How can one small protein grip a surface that is both greasy and charged? The site here, on microsomal glutathione S-transferase 2 from Dreissena polymorpha, is built mostly of helices and mixes hydrophobic side chains with polar ones. Our binder is a 91-residue miniprotein. Every structure and outcome below is a model's prediction, not an experimental result.

Target: MSSLELKDFVWVGVIAVGHAFQLGHAATEVAVLRRKYKINPPTMDGPPDFLRAVRAQQNCLEFSVPFEIVLWTSAAFCHQAPTAMLGMVYLYARQRYIKGYIEAAEKRVPPFWLSIRALQGLSVLSITGLINVVLREYAGVNLVAMARERIF

Starting binder: MEEFFEKFPKTLKAIKNGDDSDELLKKLFSLFFKDMKEYEEEAKKKMYESDDDDDDPEGDMLGYFLIFLFVFFLILLVVALKLIKEKKKKK

Predicted starting complex, target first:
């Protein structure tokens, strides 16, 4: 694209704001359980559902940085539509992860791996887009166009 | 994964020189599809075996994700270099 417009990023922006609310929701689940069980900071110890809520929040926070990085990199250097689709899959997977983990440890496993698949997809788009821009600007090679020709 | 890191200096040298690009692609594809898949299955098993203990197998998956990124970058770099060579041959 020869021009950069706000409409090219609006849906990724919605996903990023939704991600922020999701992280807040994970923290709220911990806060609700602290009040229920009268568990005051700074301890992270408590009944099993509290421990699982704490670990769900911690994992979501740990993965939040790589998710946001590949989300915006993919949108800027590849394409908004597939980026937004994978971002929605990630948010869906992480919502299931938070709820599932609090219910039982084994319920976290399928949604965790769905979130990994979304991250992998965003990473593929990010790296492909970055390398394609570099190749276009410095070697006159369009990697994505060549791949499309070989598939179609 | 340990096999990939042991071979990493040779991998970088091969990319720089371009001498072993086809064999490098085979090794990278093997690492990407076989070794990474085996690691994923083992990690998934550990997640089901983990039950409210101090271990955090999900935390180890951040490292796995970074390795996935790096391997995919190497695969795409090698493919890009081969395509550049093909384009130069046409001239």
């Amino acid at each position: 694209m020869s021009s950069l417009e706000l409409k090219d990023f609006v849906w990724v922006g919605v996903i990023a704001v939704g991600h922020a609310f999701q992280l807040g929701h994970a923290a709220t689940e911990v806060a609700v359980l602290r009040r229920k069980y009268k568990i005051n900071p700074p301890t992270m110890d408590g009944p099993p559902d509290f421990l699982r809520a704490v670990r769900a929040q911690q994992n979501c926070l740990e993965f939040s940085v790589p998710f946001e990085i590949v989300l915006w990199t993919s949108a800027a250097f590849c394409h908004q539509a597939p980026t937004a689709m994978l971002g929605m899959v990630y948010l869906y997977a992480r919502q299931r992860y938070i709820k599932g983990y609090i219910e039982a440890a084994e319920k976290r496993v399928p949604p965790f791996w769905l979130s990994i698949r979304a991250l992998q997809g965003l990473s593929v788009l990010s790296i492909t887009g970055l390398i394609n821009v570099v190749l276009r600007e410095y070697a006159g090679v369009n990697l994505v166009a060549m791949a499309r020709e070989r598939i179609f | 994964m340990e096999e990939f890191f042991e071979k990493f200096p040779k991998t970088l040298k091969a990319i720089k020189n371009g001498d072993d690009s086809d064999e490098l692609l085979k090794k990278l594809f093997s690492l990407f599809f076989k070794d990474m898949k085996e690691y994923e299955e083992e990690a998934k098993k550990k997640m089901y075996e983990s039950d409210d203990d101090d271990d955090d197998p999900e935390g180890d998956m951040l490292g796995y994700f970074l390795i996935f990124l790096f391997v995919f970058f190497l695969i795409l770099l090698v493919v890009a270099l081969k395509l550049i060579k093909e384009k130069k041959k046409k001239k």

Each round makes substitutions in the parent sequence, the best binder so far. At the outset, the binder's second helix rests against target W113, a loop passes target R55, and the long third helix follows a largely hydrophobic track toward target R150.

Problem: Is E40N+A43R+L76I+K87E expected to bind less well than the parent sequence?

Solution: Yes, weaker binding is predicted. Binder N40 still touches target W113 but lacks glutamate's salt bridge to R117 and hydrogen bond to Q120. Binder I76 loses target T128, and binder E87 gives up lysine's hydrogen bond to the target's G140 backbone. Any of these losses could contribute.

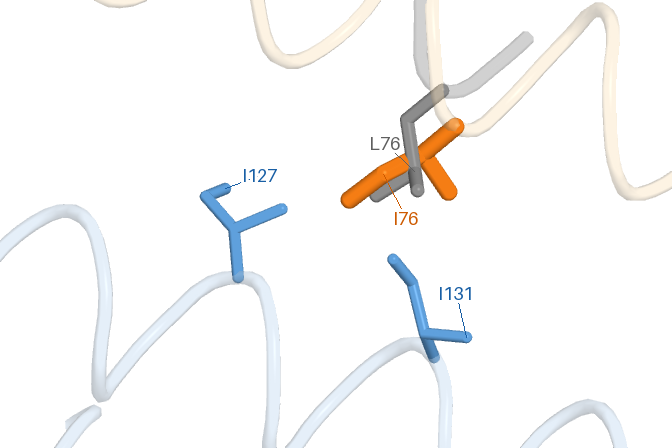
L76I beside target I127 and I131, with the old binder laid onto the new pose; old side chains are gray, new ones orange and target residues blue. Only one of the repeated predictions is pictured each time, with dashes for its possible hydrogen bonds; the text counts only contacts that most of the models share.

Problem: Is the predicted binding of L62R+F72Y stronger or weaker?

Solution: Neither; about equal, so the parent stays. In the third helix, binder R62 keeps target F63 and reaches E62. Binder Y72 holds target V124 and I127 while its hydroxyl bonds to T128. The added contacts bring no net gain.

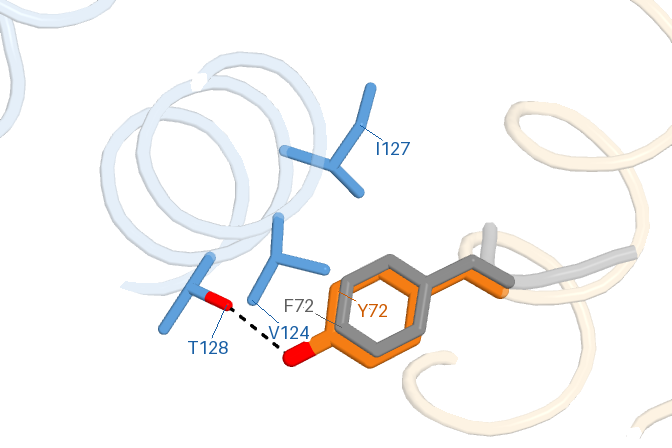
F72Y with target V124, I127 and T128.

Problem: How should E40R+M47H+D53V+F73Y rank against the parent sequence?

Solution: Far below it in predicted binding, and the model cannot place the binder reliably. Plausibly, arginine at binder position 40 repels target R117, or histidine fits poorly where binder M47 nestles among target R108, V109, F112 and W113.

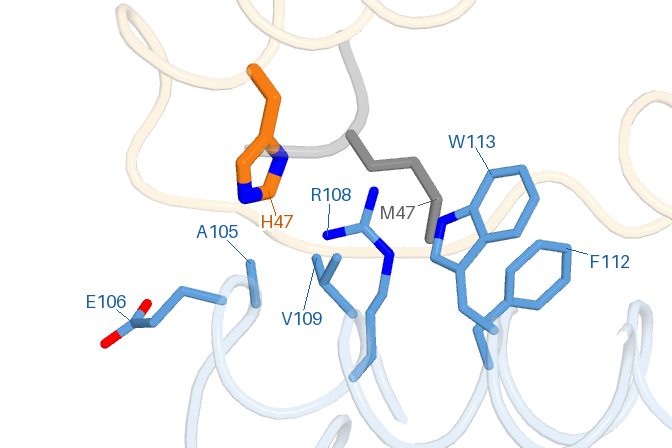
M47H laid onto the earlier design's pose, near target R108, V109, F112 and W113.

Problem: F65L: keep or toss?

Solution: Keep; predicted binding improves, making this the parent sequence. In the third helix, binder F65 lay against target P66, L119 and S123, whereas leucine touches I116 and L119. A smaller aliphatic side chain may settle here more comfortably than a ring.

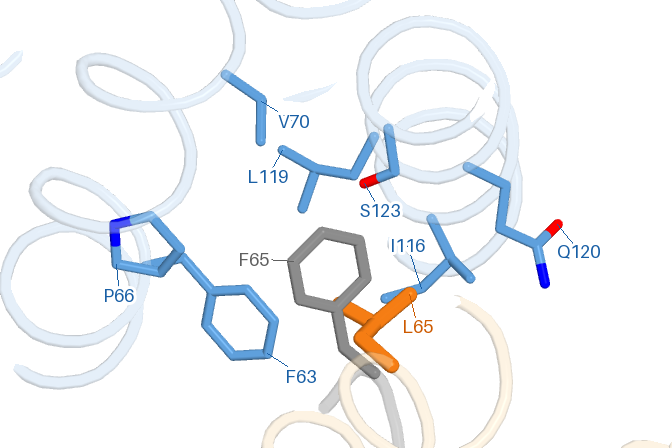
F65L among target P66, I116, L119 and S123.

Problem: Would swapping the parent sequence for Y64F improve our hit?

Solution: No, a setback is predicted. Binder position 64 only grazes target Q120 with either ring, so the contacts do not explain the result. The hydroxyl, which bonded to Q120 in the starting design, may still be useful beside that polar residue.

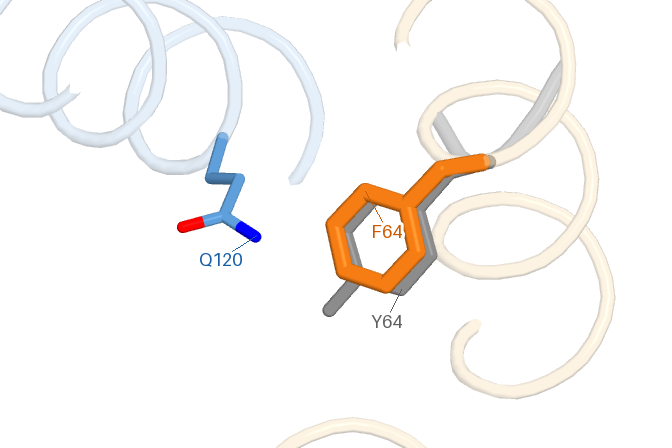
Y64F beside target Q120.

Problem: Is E58I predicted to bind less well than the parent sequence?

Solution: Yes, weaker binding is expected. Early in the third helix, binder E58 forms a hydrogen bond with target Y97 and a salt bridge with R108. Isoleucine can make neither and lies against target E62 and F63 instead. This position appears to want a polar tip.

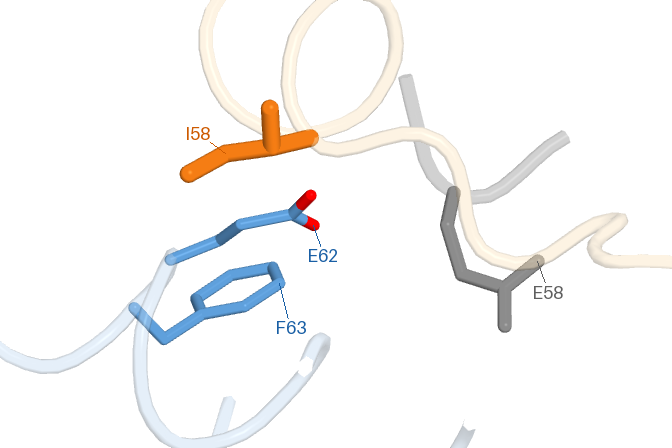
E58I near target E62 and F63, with the old binder laid onto the new pose.

Problem: Is the predicted binding of E58Q stronger or weaker?

Solution: Neither; about equal, and the parent retains glutamate. Binder Q58 gives up the salt bridge but hydrogen-bonds to target Y97 and R108 and stays against F112. Accepting hydrogen bonds thus seems to matter more here than carrying a charge.

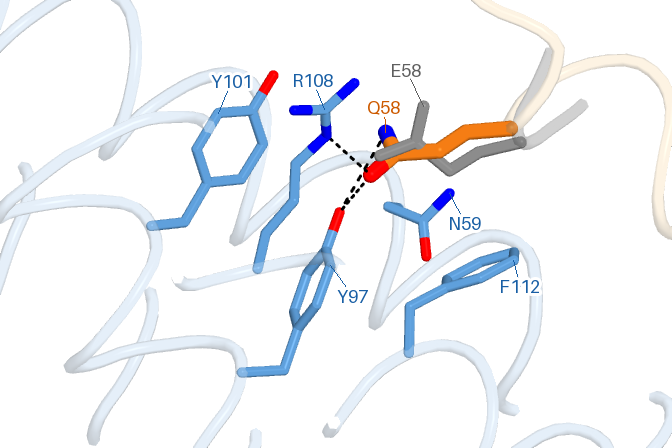
E58Q among target Y97, R108 and F112.

Problem: How should S50T+D51N+F68I+F73Y rank against the parent sequence?

Solution: Below it, by prediction. The two loop positions had little contact to lose. In the third helix, however, binder F68 covered target Q120 and V124, and binder F73 touched I131; neither replacement holds a lasting contact. Links to target M146, R150 and G140 also vanish, suggesting that the helix loosens.

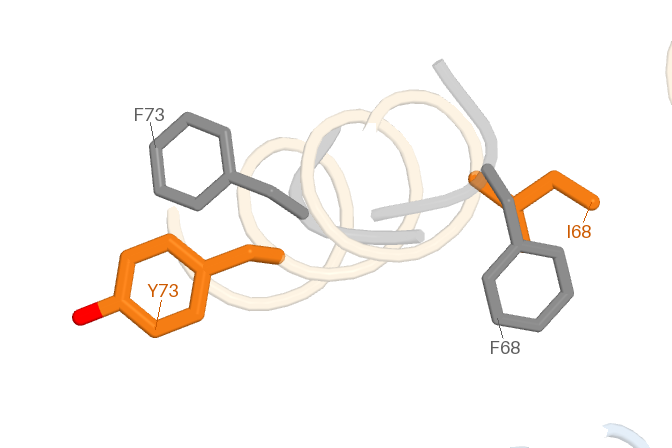
F68I+F73Y, with the old binder laid onto the new pose and no target residue close enough to draw.

Problem: E40Q+E58K+M61L+L62I: keep or toss?

Solution: Toss; predicted binding worsens. Binder Q40 reduces the salt bridge with target R117 to a hydrogen bond. Binder K58 leaves target Y97 and R108 to pair with E62. Binder L61 adds target I116, but binder I62 loses F63. The new contacts apparently fail to repay the old ones.

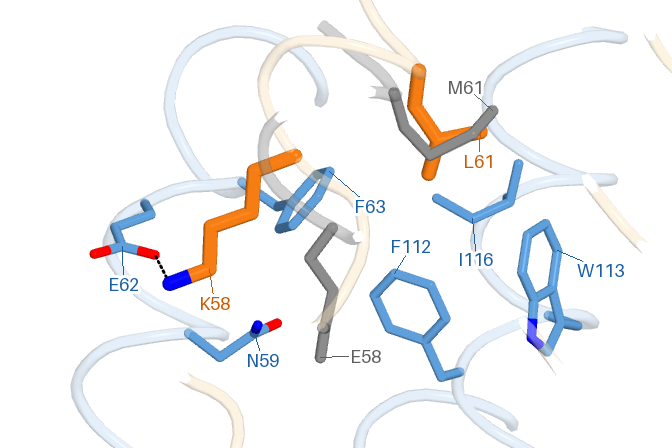
E58K+M61L near target E62, F63, F112, W113 and I116, with the old binder laid onto the new pose.

Problem: Would swapping the parent sequence for E58R+Y64F improve our hit?

Solution: No, a large setback is predicted, with no trustworthy pose. Y64F was already unfavorable alone. Arginine at binder position 58 probably adds to the damage by putting a positive charge where glutamate paired with target R108.

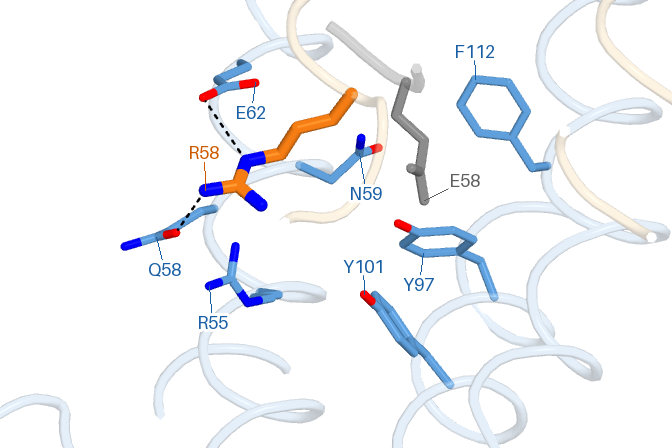
E58R near target R55, N59, E62, Y97 and F112.

Problem: Is A43L+D51P+L62M+L83A expected to bind less well than the parent sequence?

Solution: Yes, weaker binding is predicted. Binder L43 keeps target W113, binder P51 finds no regular partner, and binder M62 adds target P66 to F63. Binder A83 still meets target M146, though with less hydrophobic surface to offer, and binder L65 loses target L119. No single cause stands out.

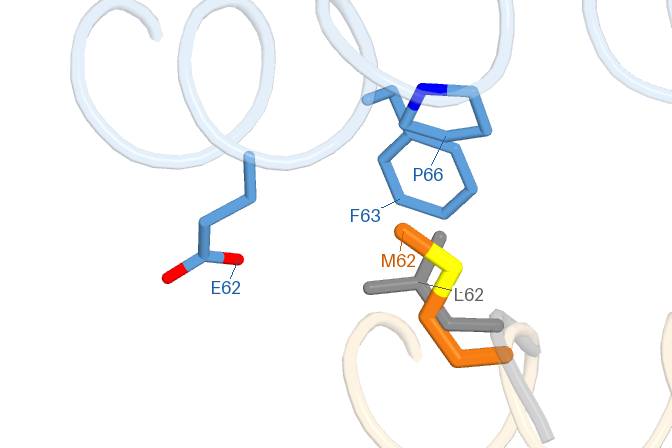
L62M with target E62, F63 and P66.

Problem: Is the predicted binding of L65Y stronger or weaker?

Solution: Weaker. Binder Y65 keeps target L119 and hydrogen-bonds to S123 but loses I116, while binder E40 loses its bond to target Q120. Both aromatic residues tried here trail leucine, suggesting that fit outweighs an extra hydrogen bond.

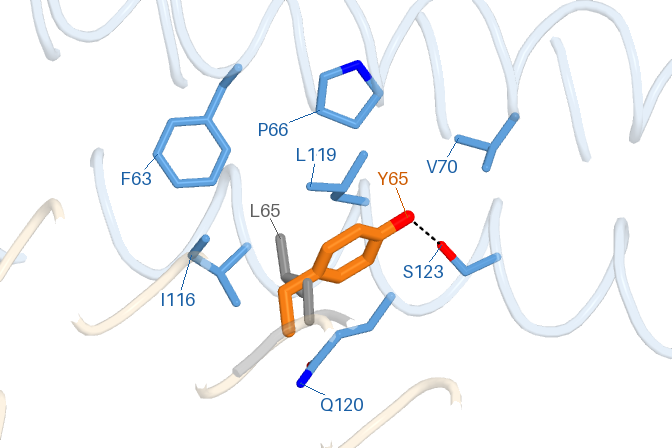
L65Y among target I116, L119, Q120 and S123.

Problem: How should L69M+F72Y rank against the parent sequence?

Solution: Above it in predicted binding, so both substitutions carry forward. Binder M69 keeps target S123 and I127, and binder Y72 again bonds to target T128. Elsewhere, binder Y64 bonds to target Q120, binder F73 regains I127, and binder D22 pairs with R150. Flexible methionine may help the helix settle, but neither substitution is tested alone.

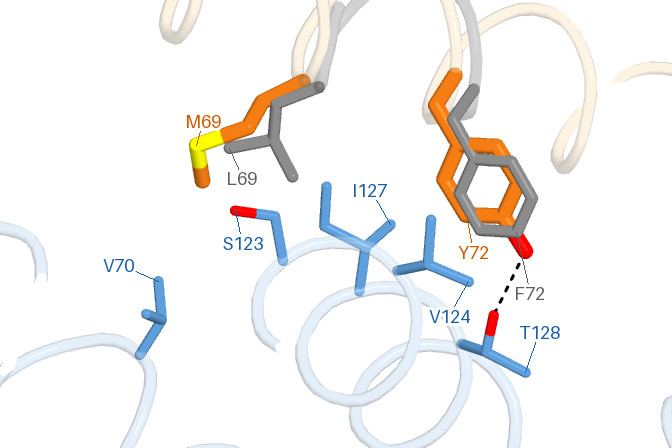
L69M+F72Y along target S123, V124, I127 and T128.

Problem: A43L+D51P+D52L+V78A: keep or toss?

Solution: Keep; predicted binding improves, and all four enter the parent sequence. Binder L52 lies against target L51 and R52 and makes a backbone hydrogen bond with R55, where aspartate had no lasting contact. Binder P51 makes a backbone hydrogen bond with target Y101, and binder D53 pairs with R108, although binder E58 loses Y97. Binder L43 still touches target W113, and binder A78 has no partner. A better-seated loop is the likely explanation. A43L and D51P also appeared in a losing round, which points toward D52L without isolating it.

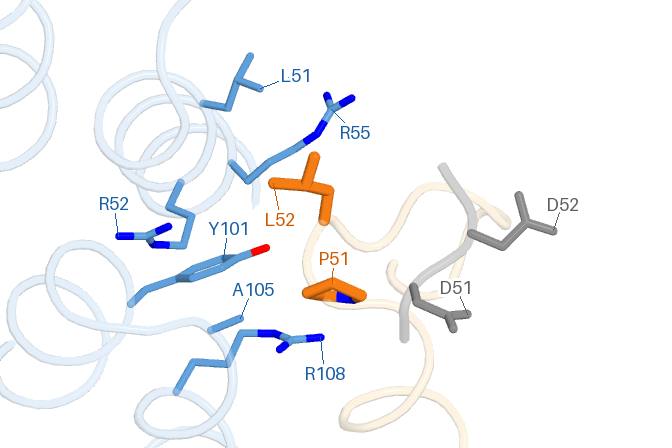
D51P+D52L near target L51, R52, R55 and Y101, with the old binder laid onto the new pose.

Problem: Would swapping the parent sequence for E40D improve our hit?

Solution: No, a large setback is predicted. Binder D40 preserves both the contact with target W113 and the salt bridge to R117, so local contacts do not explain the drop. Perhaps the shorter side chain shifts the binder, since its L52 loses target L51 and R55 and its D53 loses R108.

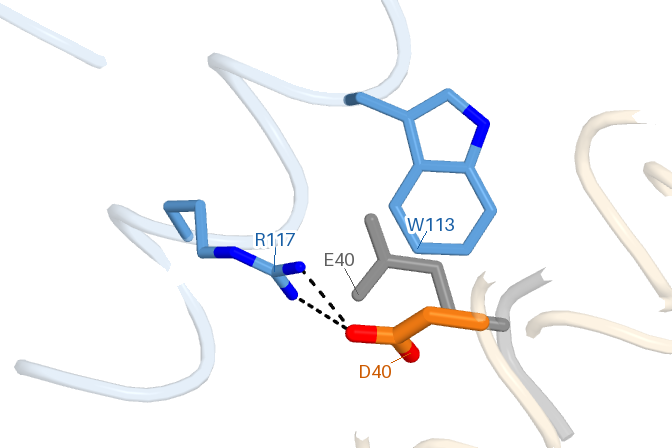
E40D with target W113 and R117.

The best design overall carries A43L+D51P+D52L+F65L+L69M+F72Y+V78A. It is predicted to bind far better than the starting binder, with a confidently modelled interface.

Final binder: MEEFFEKFPKTLKAIKNGDDSDELLKKLFSLFFKDMKEYEEELKKKMYESPLDDDDPEGDMLGYLLIFMFVYFLILLAVALKLIKEKKKKK

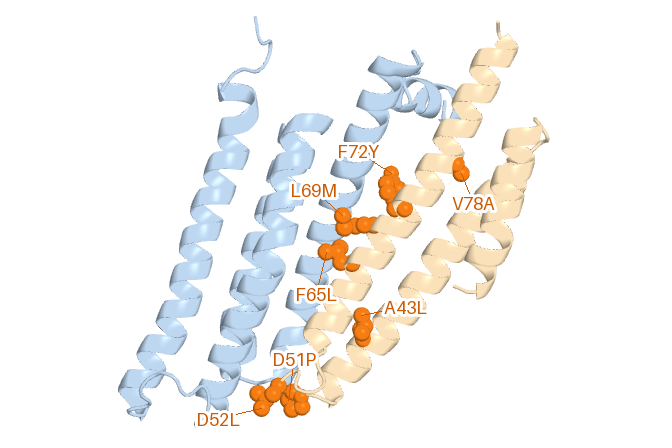
The whole final complex, with the target pale blue, the binder pale orange and side chains that differ from the start as orange spheres.

What does this target want? In the binder's second helix, the predictions favor glutamate at 40, reaching target R117, with L43, K44 and M47 gathered around target W113. Even aspartate is a poor replacement at 40. In the loop, they favor P51 and L52 beside target Y101 and L51, with D53 facing R108, though this evidence comes from combined substitutions.

In the binder's third helix, the predictions favor glutamate or glutamine at 58, tyrosine at 64 by target Q120, and leucine at 65 by target L119. Binder F68, M69, Y72, F73 and L76 cover the track from target S123 to I131, with the tyrosine hydroxyl meeting T128. Binder L83, E86 and K87 finish against target M146, R150 and G140.

The predictions argue against aromatic rings at binder position 65, phenylalanine at 64, isoleucine at 58 and, less certainly, positive charge at 40 or 58.